# Antibody substitutions against the J domain of curved DNA-binding protein

A binder to this site on the J domain of Escherichia coli curved DNA-binding protein had to cope with mixed chemistry. The helices displayed aromatic and small nonpolar side chains among basic and acidic ones, while the adjoining loop presented histidine, proline and aspartate. Covering nonpolar surface generally favors association, but covering a charged group costs it water that the binder must somehow replace.

The target sequence was: DYYAIMGVKPTDDLKTIKTAYRRLARKYHPDVSKEPDAEARFKEVAEAWEVLSDEQRRAEYDQMW

The starting antibody Fv was: VH: QVQLVQSGAEVKKPGSSVKVSCKASGGSFFEYAIHWVRQAPGQGLEWMGGILSLLDAEDYNQRFKGRVTITADESTSTAYMELSSLRSEDTAVYYCARVLSVYSSSSGLAYWGQGTLVTVSS VL: DIVMTQTPLSLSVTPGQPASISCRSSQSLLDSSGKSILHWYLQKPGQSPQLLIYFASNRASGVPDRFSGSGSGTDFTLKISRVEAEDVGVYYCMQLDKYSGTFGQGTKLEIK

This is the structural model for those sequences.
């Protein structure tokens, strides 16, 4: 569930999702992260963002659920 | 099919500043690092610095000693490079480039702008 | 500062023959995950640079398989198995770390 990965609600707007993405990136982005699982964790976050940040792909994702 | 489109050529006097823009189209800008690279006439490529808006981070080649400022405007998908205290040696083509991967600001520079000629004449 | 040294600086090749360009770094380019942060670019006459190889050995999209990269740490090689006329231009190796970026001096490839 992409919404769960981002820690947001399915009803949240793009601004809220973007803020969540920034927060998760500060923790897990490989450029800055010290977490041992950062690369794998950020890959999940980035995949969720790729779908949820695009209006068409988000709509298609929501229809599947 | 990301395209990077830069502002036009400029002629500047020594001691002034130049600000070159780089607009990304056809793709996302925010999560990819944008780097600036210059090339003096007949010379090789020289890295100037980069910015990653997702992390509010930028980094610079120390050779420029604070003369370079790189910024971005997320709402217009545009990055800027400003070089101050211009010298004749700063005459060059200035390129912006976007990294290949969101996972690293150090991934290869996959997409390049067309270049902006800045001429500094004494 | 990291110094990137390319050899040769100029190369003249008969079409169909192989070419090899060396790049040496003054410091190891291995990151903590074991990747060598070393990239190769081609700048054709009158054009912007284009990415050929990233992380030492991965071919960028659309790059013909006659181009290959190898090496790790400090010593890297770009090979062209059969040079074609469209391969003329200047080849650059580059280390790019979030803390520094450095290009080699370039290797000009010409057709004999």
């Amino acid at each position: 569930d992409y919404y769960a990965i981002m820690g947001v609600k399915p009803t949240d707007d793009l601004k809220t999702i973007k803020t969540a993405y920034r927060r998760l990136a500060r923790k897990y982005h490989p450029d800055v992260s010290k977490e041992p699982d950062a690369e794998a964790r950020f890959k999940e976050v980035a995949e969720a963002w790729e779908v949820l940040s695009d209006e068409q792909r988000r709509a298609e994702y929501d229809q599947m659920w | 099919q990301v395209q990077l489109v830069q502002s036009g050529a400029e002629v500047k006097k020594p001691g002034s500043s130049v600000k070159v823009s780089c607009k990304a189209s056809g793709g996302s800008f925010f999560e990819y690092a944008i780097h600036w690279v210059r090339q003096a006439p007949g010379q090789g490529l020289e890295w100037m610095g980069g910015i990653l808006s997702l992390l509010d981070a930028e980094d610079y080649n120390q050779r420029f000693k604070g003369r370079v400022t790189i910024t971005a405007d997320e709402s217009t998908s545009t990055a800027y490079m400003e070089l101050s205290s211009l010298r004749s040696e700063d005459t060059a083509v200035y390129y912006c480039a976007r990294v290949l991967s969101v996972y690293s600001s150090s991934s290869g520079l996959a997409y390049w702008g067309q270049g902006t000629l800045v001429t500094v004449s004494s | 500062d990291i110094v990137m040294t390319q050899t040769p600086l100029s190369l003249s090749v008969t079409p169909g023959q192989p070419a090899s360009i060396s790049c040496r770094s003054s410091q190891s380019l291995l990151d903590s995950s074991g990747k060598s942060i070393l990239h190769w670019y081609l700048q054709k006459p009158g054009q912007s640079p284009q990415l050929l190889i990233y992380f030492a050995s991965n071919r960028a999209s659309g790059v013909p398989d006659r181009f290959s990269g190898s090496g790790s740490g400090t010593d890297f090689t770009l090979k062209i198995s059969r040079v074609e006329a469209e391969d003329v231009g200047v080849y650059y190796c580059m280390q790019l770390d979030k803390y520094s970026g450095t290009f080699g001096q370039g290797t000009k490839l010409e057709i004999k």

All structures and changes in binding described here were predicted by computation, and none was measured. Antibody residues are marked HC for the heavy chain or LC for the light chain, and unmarked residues belong to the target. Numbering runs sequentially along each chain. Each round modified the best design so far, called the reference, and was compared with it.

In the starting model, HC Phe30 rested against Lys18, Tyr21, Arg22 and Trp49. CDR-H2 lay along the helix bearing Arg22 and Arg26, framework residue HC Glu74 paired with Lys18 and Arg22, and CDR-H3 reached the loop at His29 and Asp31.

Round 1. HC L55D placed a carboxylate in CDR-H2, where leucine had lain against Ala25, Arg26, His29 and Val32. It was predicted to weaken binding greatly and was dropped. The aspartate touched only Val32, the antibody shifted, and HC Phe30 lost Lys18 and Trp49. Despite the nearby arginine, this patch probably needed nonpolar bulk more than a complementary charge.

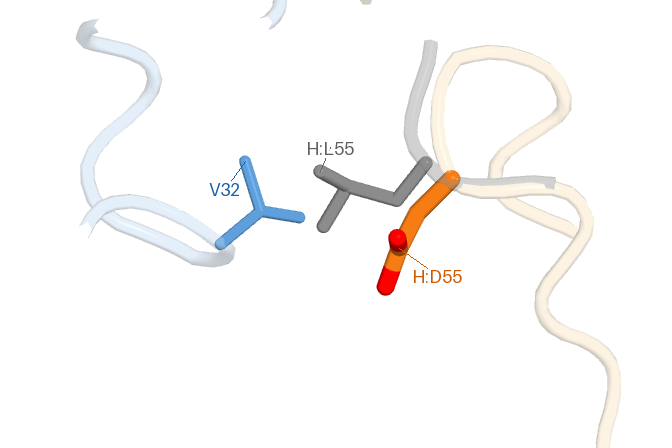
HC L55D near Val32, with the old binder laid onto the new pose, the old side chain in gray, the new in orange and the target residue in blue. These views use one predicted model apiece and draw its polar contacts as dashes; some don't hold up in repeat predictions, and the text doesn't count them.

Round 2. HC Y103D/S105I changed a CDR-H3 tyrosine that contacted Phe42 and Lys43, along with a serine that hydrogen-bonded to Asp31. Predicted binding diminished, so the reference stood. HC Asp103 touched Pro30 and Phe42 but sat near the similarly charged Glu39, while HC Ile105 kept the backbone bond to Asp31 and lost the side-chain bond. Repulsion and the missing hydroxyl could each have contributed.

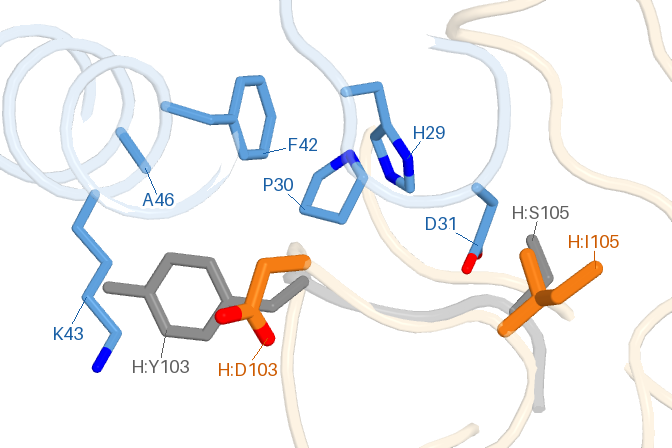
HC Y103D/S105I with His29, Pro30, Asp31, Phe42, Lys43 and Ala46.

Round 3. HC E31S/D56E shortened a CDR-H1 glutamate that only grazed Tyr21 and Trp49, and lengthened a CDR-H2 aspartate that paired with Arg22 and Arg26. The combination was predicted to boost binding and became the reference. HC Ser31 hydrogen-bonded to Tyr21, and HC Glu56 kept the salt bridges while also packing against Arg22. A compact hydrogen-bonding group and a longer reach were both plausible benefits, but their shares could not be separated.

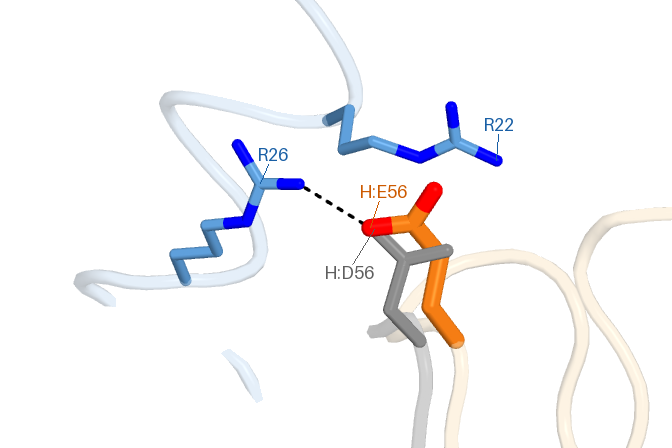
HC D56E beside Arg22 and Arg26.

Round 4. HC S28T added a methyl group to a CDR-H1 serine in marginal contact with Trp49 and Glu50. Predicted binding was essentially unchanged, and the substitution was not adopted. Threonine found no lasting partner, as might be expected at the rim. Salt bridges from HC Glu56 to Arg22 and HC Glu74 to Lys18 disappeared without evident cost, a caution against reading much into any single modelled contact.

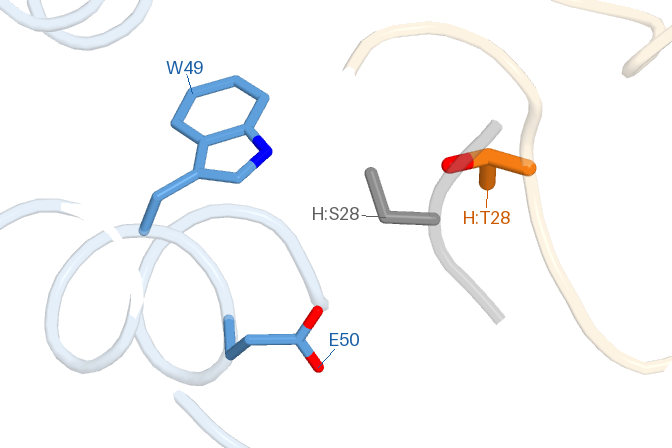
HC S28T near Trp49 and Glu50.

Round 5. HC V102N replaced a CDR-H3 valine that touched Phe42 and made a backbone hydrogen bond to His29. Binding was predicted to stay about level, and valine was retained. Asparagine bonded to Glu50 instead, while HC Ser53 and HC Leu54 lost backbone bonds to Arg22. The gains and losses may have roughly cancelled.

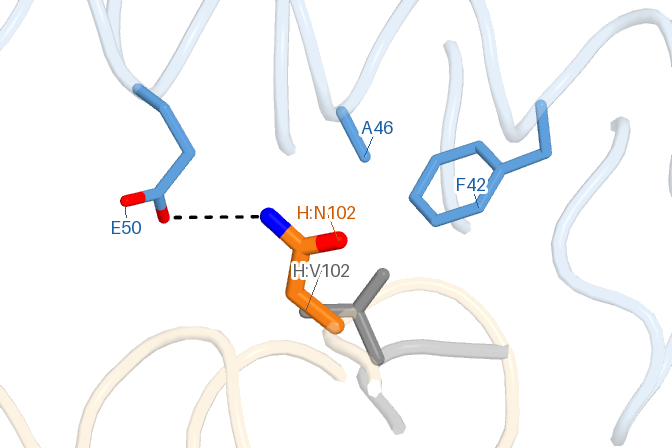
HC V102N with Phe42, Ala46 and Glu50.

Round 6. HC L52N/S53E altered neighbors in CDR-H2, a leucine against His29 and a serine with a backbone bond to Arg22. The pair made little difference to predicted binding and was set aside. HC Asn52 merely brushed His29 and Asp31, and HC Glu53 preserved the backbone bond. Such bonds need no particular side chain, which probably explained the tolerance at HC position 53.

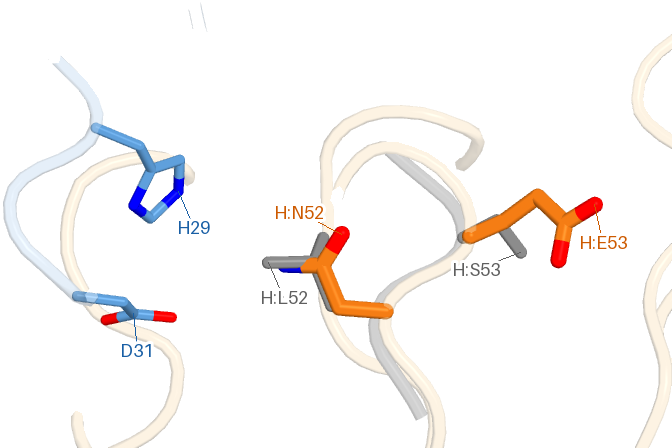
HC L52N/S53E near His29 and Asp31.

Round 7. HC S31M/E56D exchanged the serine bonded to Tyr21 for methionine and shortened the glutamate paired with Arg22 and Arg26. This was predicted to weaken binding, leaving the reference in place. Methionine lay against Tyr21 and Trp49 without the hydrogen bond, and aspartate kept the salt bridges but not the packing on Arg22. The features gained in round 3 thus vanished together, and extra nonpolar contact apparently did not compensate.

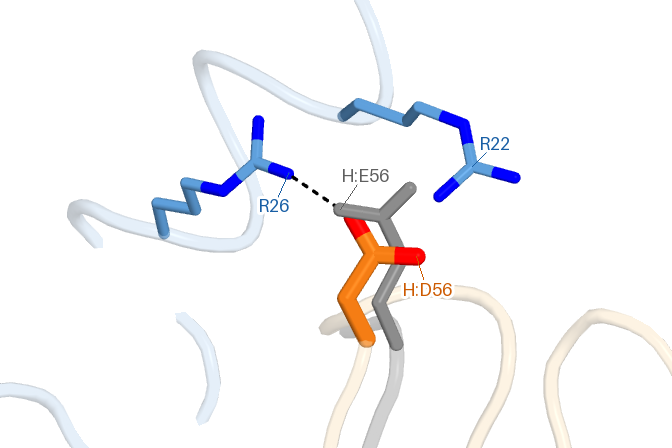
HC E56D beside Arg22 and Arg26.

Round 8. LC K98E reversed the charge of a CDR-L3 lysine that touched Asp31 and hydrogen-bonded to its backbone. No appreciable change in binding was predicted, and lysine stayed. Glutamate made only glancing contact with Asp31, suggesting that the original interaction had contributed little.

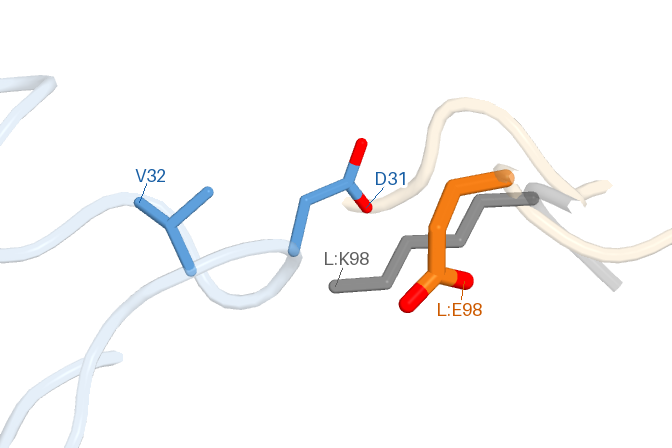
LC K98E near Asp31 and Val32.

Round 9. LC D97Y put an aromatic ring in place of a CDR-L3 aspartate that had no persistent target contact. It was predicted to strengthen binding slightly and was carried forward. Tyrosine also made no steady contact, and LC Lys98 stopped packing against Asp31. The contacts did not explain the gain.

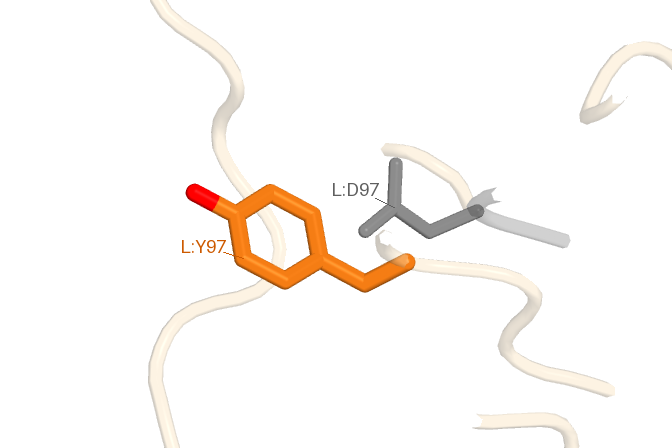
LC D97Y, with no target residue close enough to draw.

Round 10. HC S104T introduced a branched side chain at a CDR-H3 serine that skimmed His29 and Asp31. Binding was predicted to diminish slightly, so serine remained. Threonine hydrogen-bonded to Asp31, and HC Tyr103 gained a bond to Glu39 while losing contact with Lys43. New hydrogen bonds replace bonds to water, and these may not have repaid the local rearrangement.

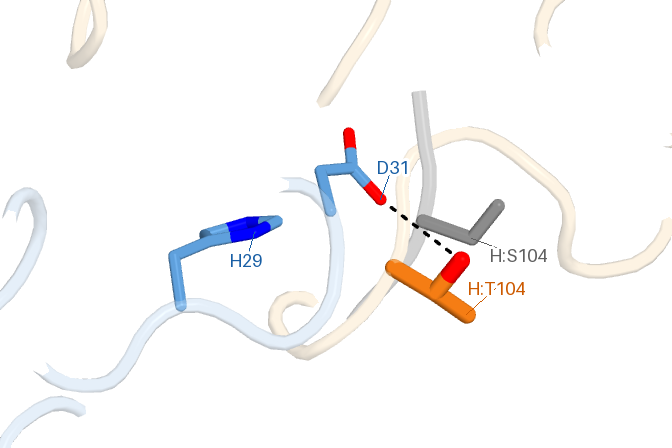
HC S104T beside His29 and Asp31.

Round 11. HC S28T/Y103L changed a serine that now hydrogen-bonded to Glu50 and a tyrosine that lay against Glu39, Phe42 and Lys43. A slight boost in binding was predicted, and both substitutions entered the reference. HC Thr28 scarcely reached Glu50, HC Leu103 settled against Pro30, Glu39 and Lys43, and HC Leu54 gained contact with Arg22. Since HC S28T alone had been neutral earlier, leucine was the likelier contributor, perhaps by fitting the proline ring and the hydrocarbon stems of the charged residues.

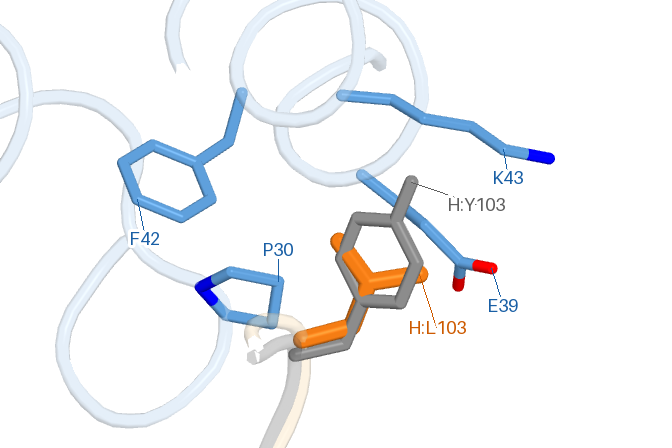
HC Y103L with Pro30, Glu39, Phe42 and Lys43.

Round 12. HC L103Y restored tyrosine where leucine contacted Pro30, Glu39 and Lys43, leaving HC Thr28 in place. The reversal was predicted to weaken binding and was discarded. Tyrosine touched the same residues plus Phe42, but HC Leu52 lost His29 and HC Leu54 lost Arg22. This single substitution isolated a preference for leucine in this background, possibly because the larger ring disturbed the seating of CDR-H2.

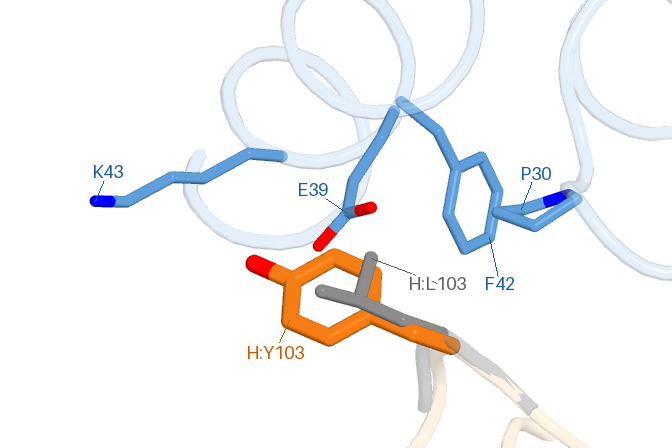
HC L103Y with Pro30, Glu39, Phe42 and Lys43.

Round 13. HC S31F/L103R enlarged both the serine bonded to Tyr21 and the leucine against Pro30, Glu39 and Lys43. Predicted binding diminished sharply, and neither was kept. The antibody moved, with HC Arg103 forming a salt bridge to Glu50. HC Phe31 covered Lys18, Tyr21, Arg22 and Trp49, while HC Phe30 lost most of that patch. The new ring may simply have displaced its neighbor, although the arginine could also have driven the shift.

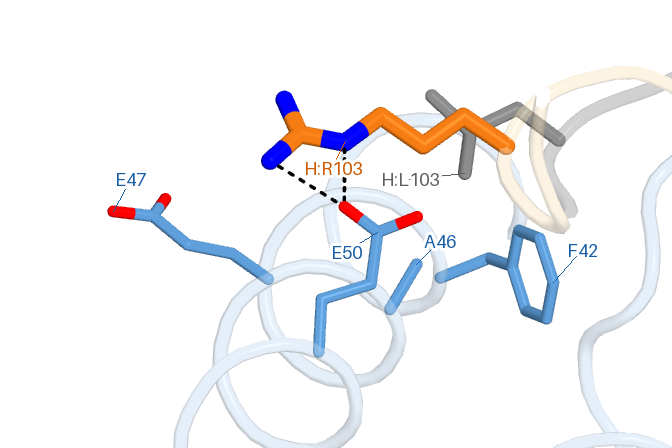
HC L103R with Phe42, Ala46, Glu47 and Glu50, the old binder laid onto the new pose.

Round 14. HC L55W/S105Y put large aromatics in place of the leucine against Ala25, Arg26, His29 and Val32 and the serine bonded to Asp31. Together they were predicted to weaken binding greatly, and the reference held. Tryptophan touched the same residues as leucine, while tyrosine retained only the backbone bond to Asp31. Elsewhere, HC Leu52 lost His29, HC Leu54 lost Phe42 and HC Leu103 lost Lys43, suggesting that bulk at either site had loosened the surrounding fit.

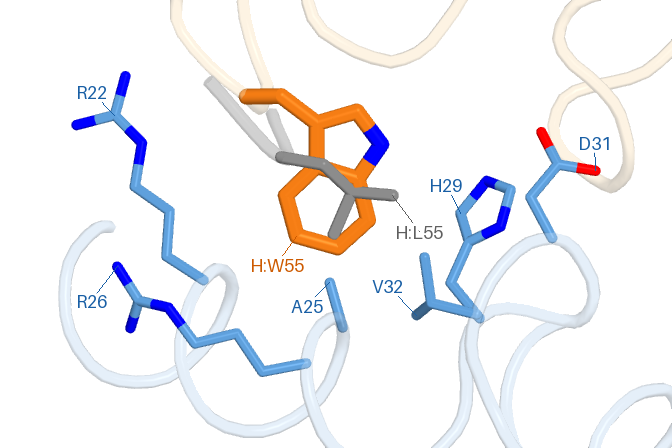
HC L55W with Arg22, Ala25, Arg26, His29, Asp31 and Val32.

Round 15. HC E56Q/S105I neutralized the glutamate paired with Arg22 and Arg26 and removed the hydroxyl bonded to Asp31. A slight weakening of binding was predicted, so the pair was left behind. Glutamine still lay against Arg22 and hydrogen-bonded to Arg26, and isoleucine kept the backbone bond to Asp31. These surviving interactions probably softened the loss of the salt bridges and the hydroxyl.

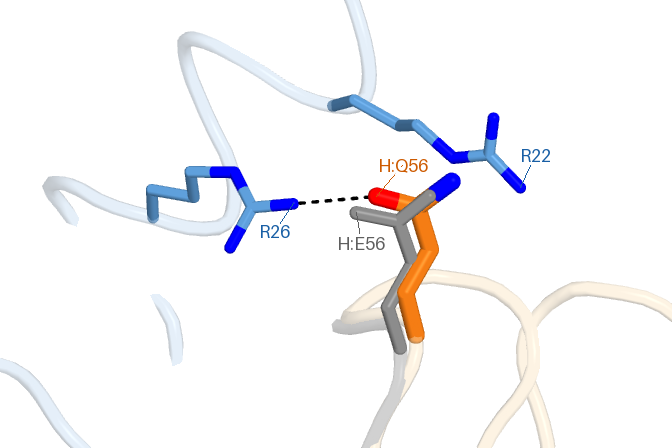
HC E56Q beside Arg22 and Arg26.

Round 16. LC S36P introduced proline at a CDR-L1 serine with no stable target contact. Predicted binding hardly moved, and serine was kept. Proline likewise found no partner. LC Tyr99 gained a bond to Asp31 while some CDR-H2 contacts lapsed, apparently with little net effect.

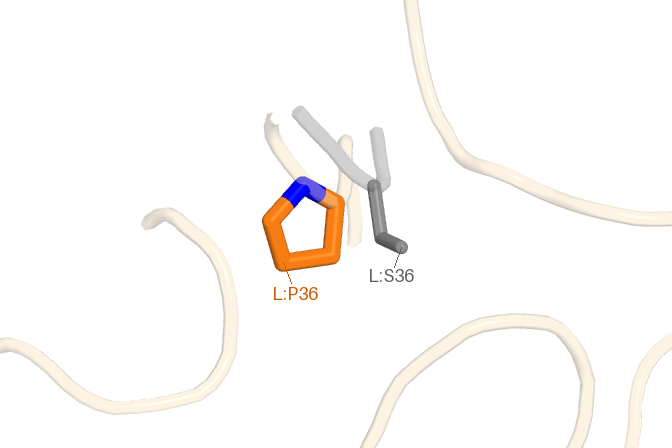
LC S36P, with no target residue near enough to show.

Round 17. HC L52R/S53N replaced the leucine against His29 and the serine with a backbone bond to Arg22. Binding was predicted to be much the same, and the reference was unchanged. Arginine formed a salt bridge with Asp31, and asparagine maintained the backbone bond. As in round 6, these positions seemed to accept quite different chemistry without gaining from it.

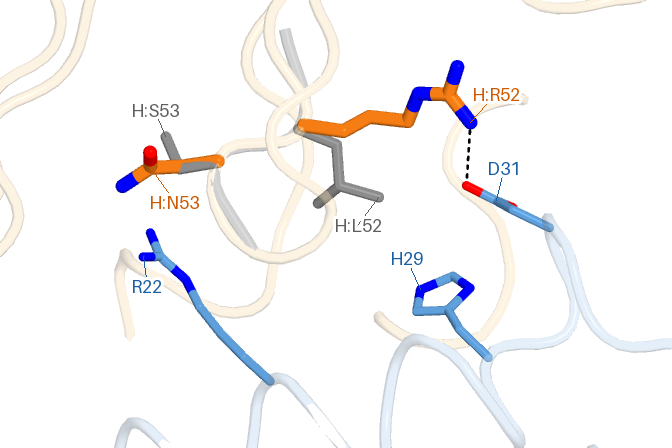
HC L52R/S53N with Arg22, His29 and Asp31.

Round 18. HC S31V/L54D changed the serine bonded to Tyr21 and a CDR-H2 leucine nestled among Tyr21, Arg22, Ala25 and Phe42. The pair was predicted to diminish binding severely and was rejected. Valine touched Tyr21 without a hydrogen bond, while aspartate bonded to Tyr21 but gave up leucine's other partners. HC Phe30 also lost Tyr21 and Arg22. Placing a charge on a largely nonpolar patch was a likely cost, echoing round 1, though the valine may have shared responsibility.

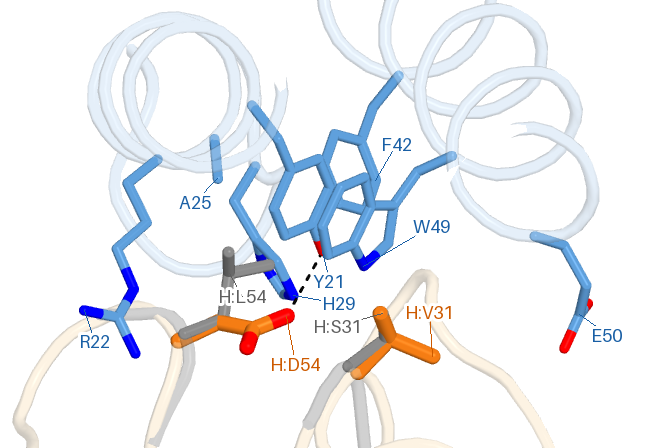
HC S31V/L54D with Tyr21, Arg22, Ala25, His29, Phe42, Trp49 and Glu50.

The best design overall was the reference established in round 11, carrying HC S28T/E31S/D56E/Y103L and LC D97Y. Together these substitutions were predicted to strengthen binding greatly over the start, and the interface was modelled with confidence.

Its sequence was: VH: QVQLVQSGAEVKKPGSSVKVSCKASGGTFFSYAIHWVRQAPGQGLEWMGGILSLLEAEDYNQRFKGRVTITADESTSTAYMELSSLRSEDTAVYYCARVLSVLSSSSGLAYWGQGTLVTVSS VL: DIVMTQTPLSLSVTPGQPASISCRSSQSLLDSSGKSILHWYLQKPGQSPQLLIYFASNRASGVPDRFSGSGSGTDFTLKISRVEAEDVGVYYCMQLYKYSGTFGQGTKLEIK

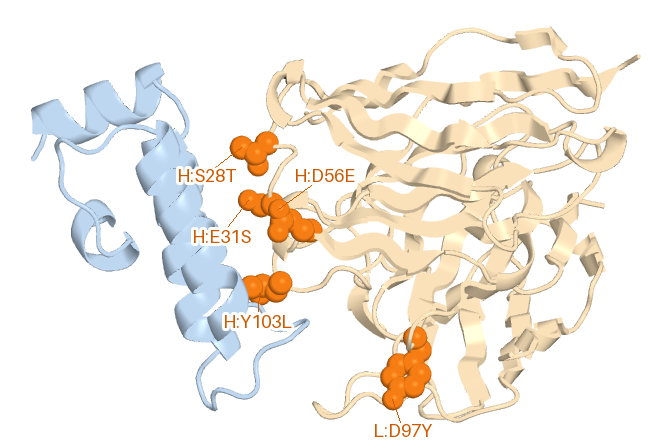
The whole final complex, with the target in pale blue, the binder in pale orange and the side chains that differ from the start as orange spheres.

Against this target, the predictions favored a nonpolar heavy-chain core: HC Phe30 against Tyr21 and Trp49, HC Leu54 among Tyr21, Ala25 and Phe42, and HC Leu55 against Ala25, His29 and Val32. At HC position 103, beside Pro30, Glu39 and Lys43, they preferred leucine to tyrosine. Around that core, the favored designs had small hydroxyl groups, with HC Ser31 bonded to Tyr21 and HC Ser105 to Asp31. They also had acids facing the basic helix, HC Glu56 at Arg22 and Arg26 and HC Glu74 at Lys18. These polar preferences were less certain, because HC positions 31, 56 and 105 changed only in pairs. HC Phe30 and HC Glu74 were never varied, so their roles rested on modelled contacts alone.

The predictions disfavored aspartate at HC position 55, as well as combinations that put charge at HC positions 54 or 103 or large side chains at HC positions 31, 55 or 105. HC positions 28, 52, 53 and 102 tolerated the substitutions tried, and the light chain offered only a small, unexplained gain. Overall, they favored side chains that left the nonpolar core seated over those that added a contact at its expense.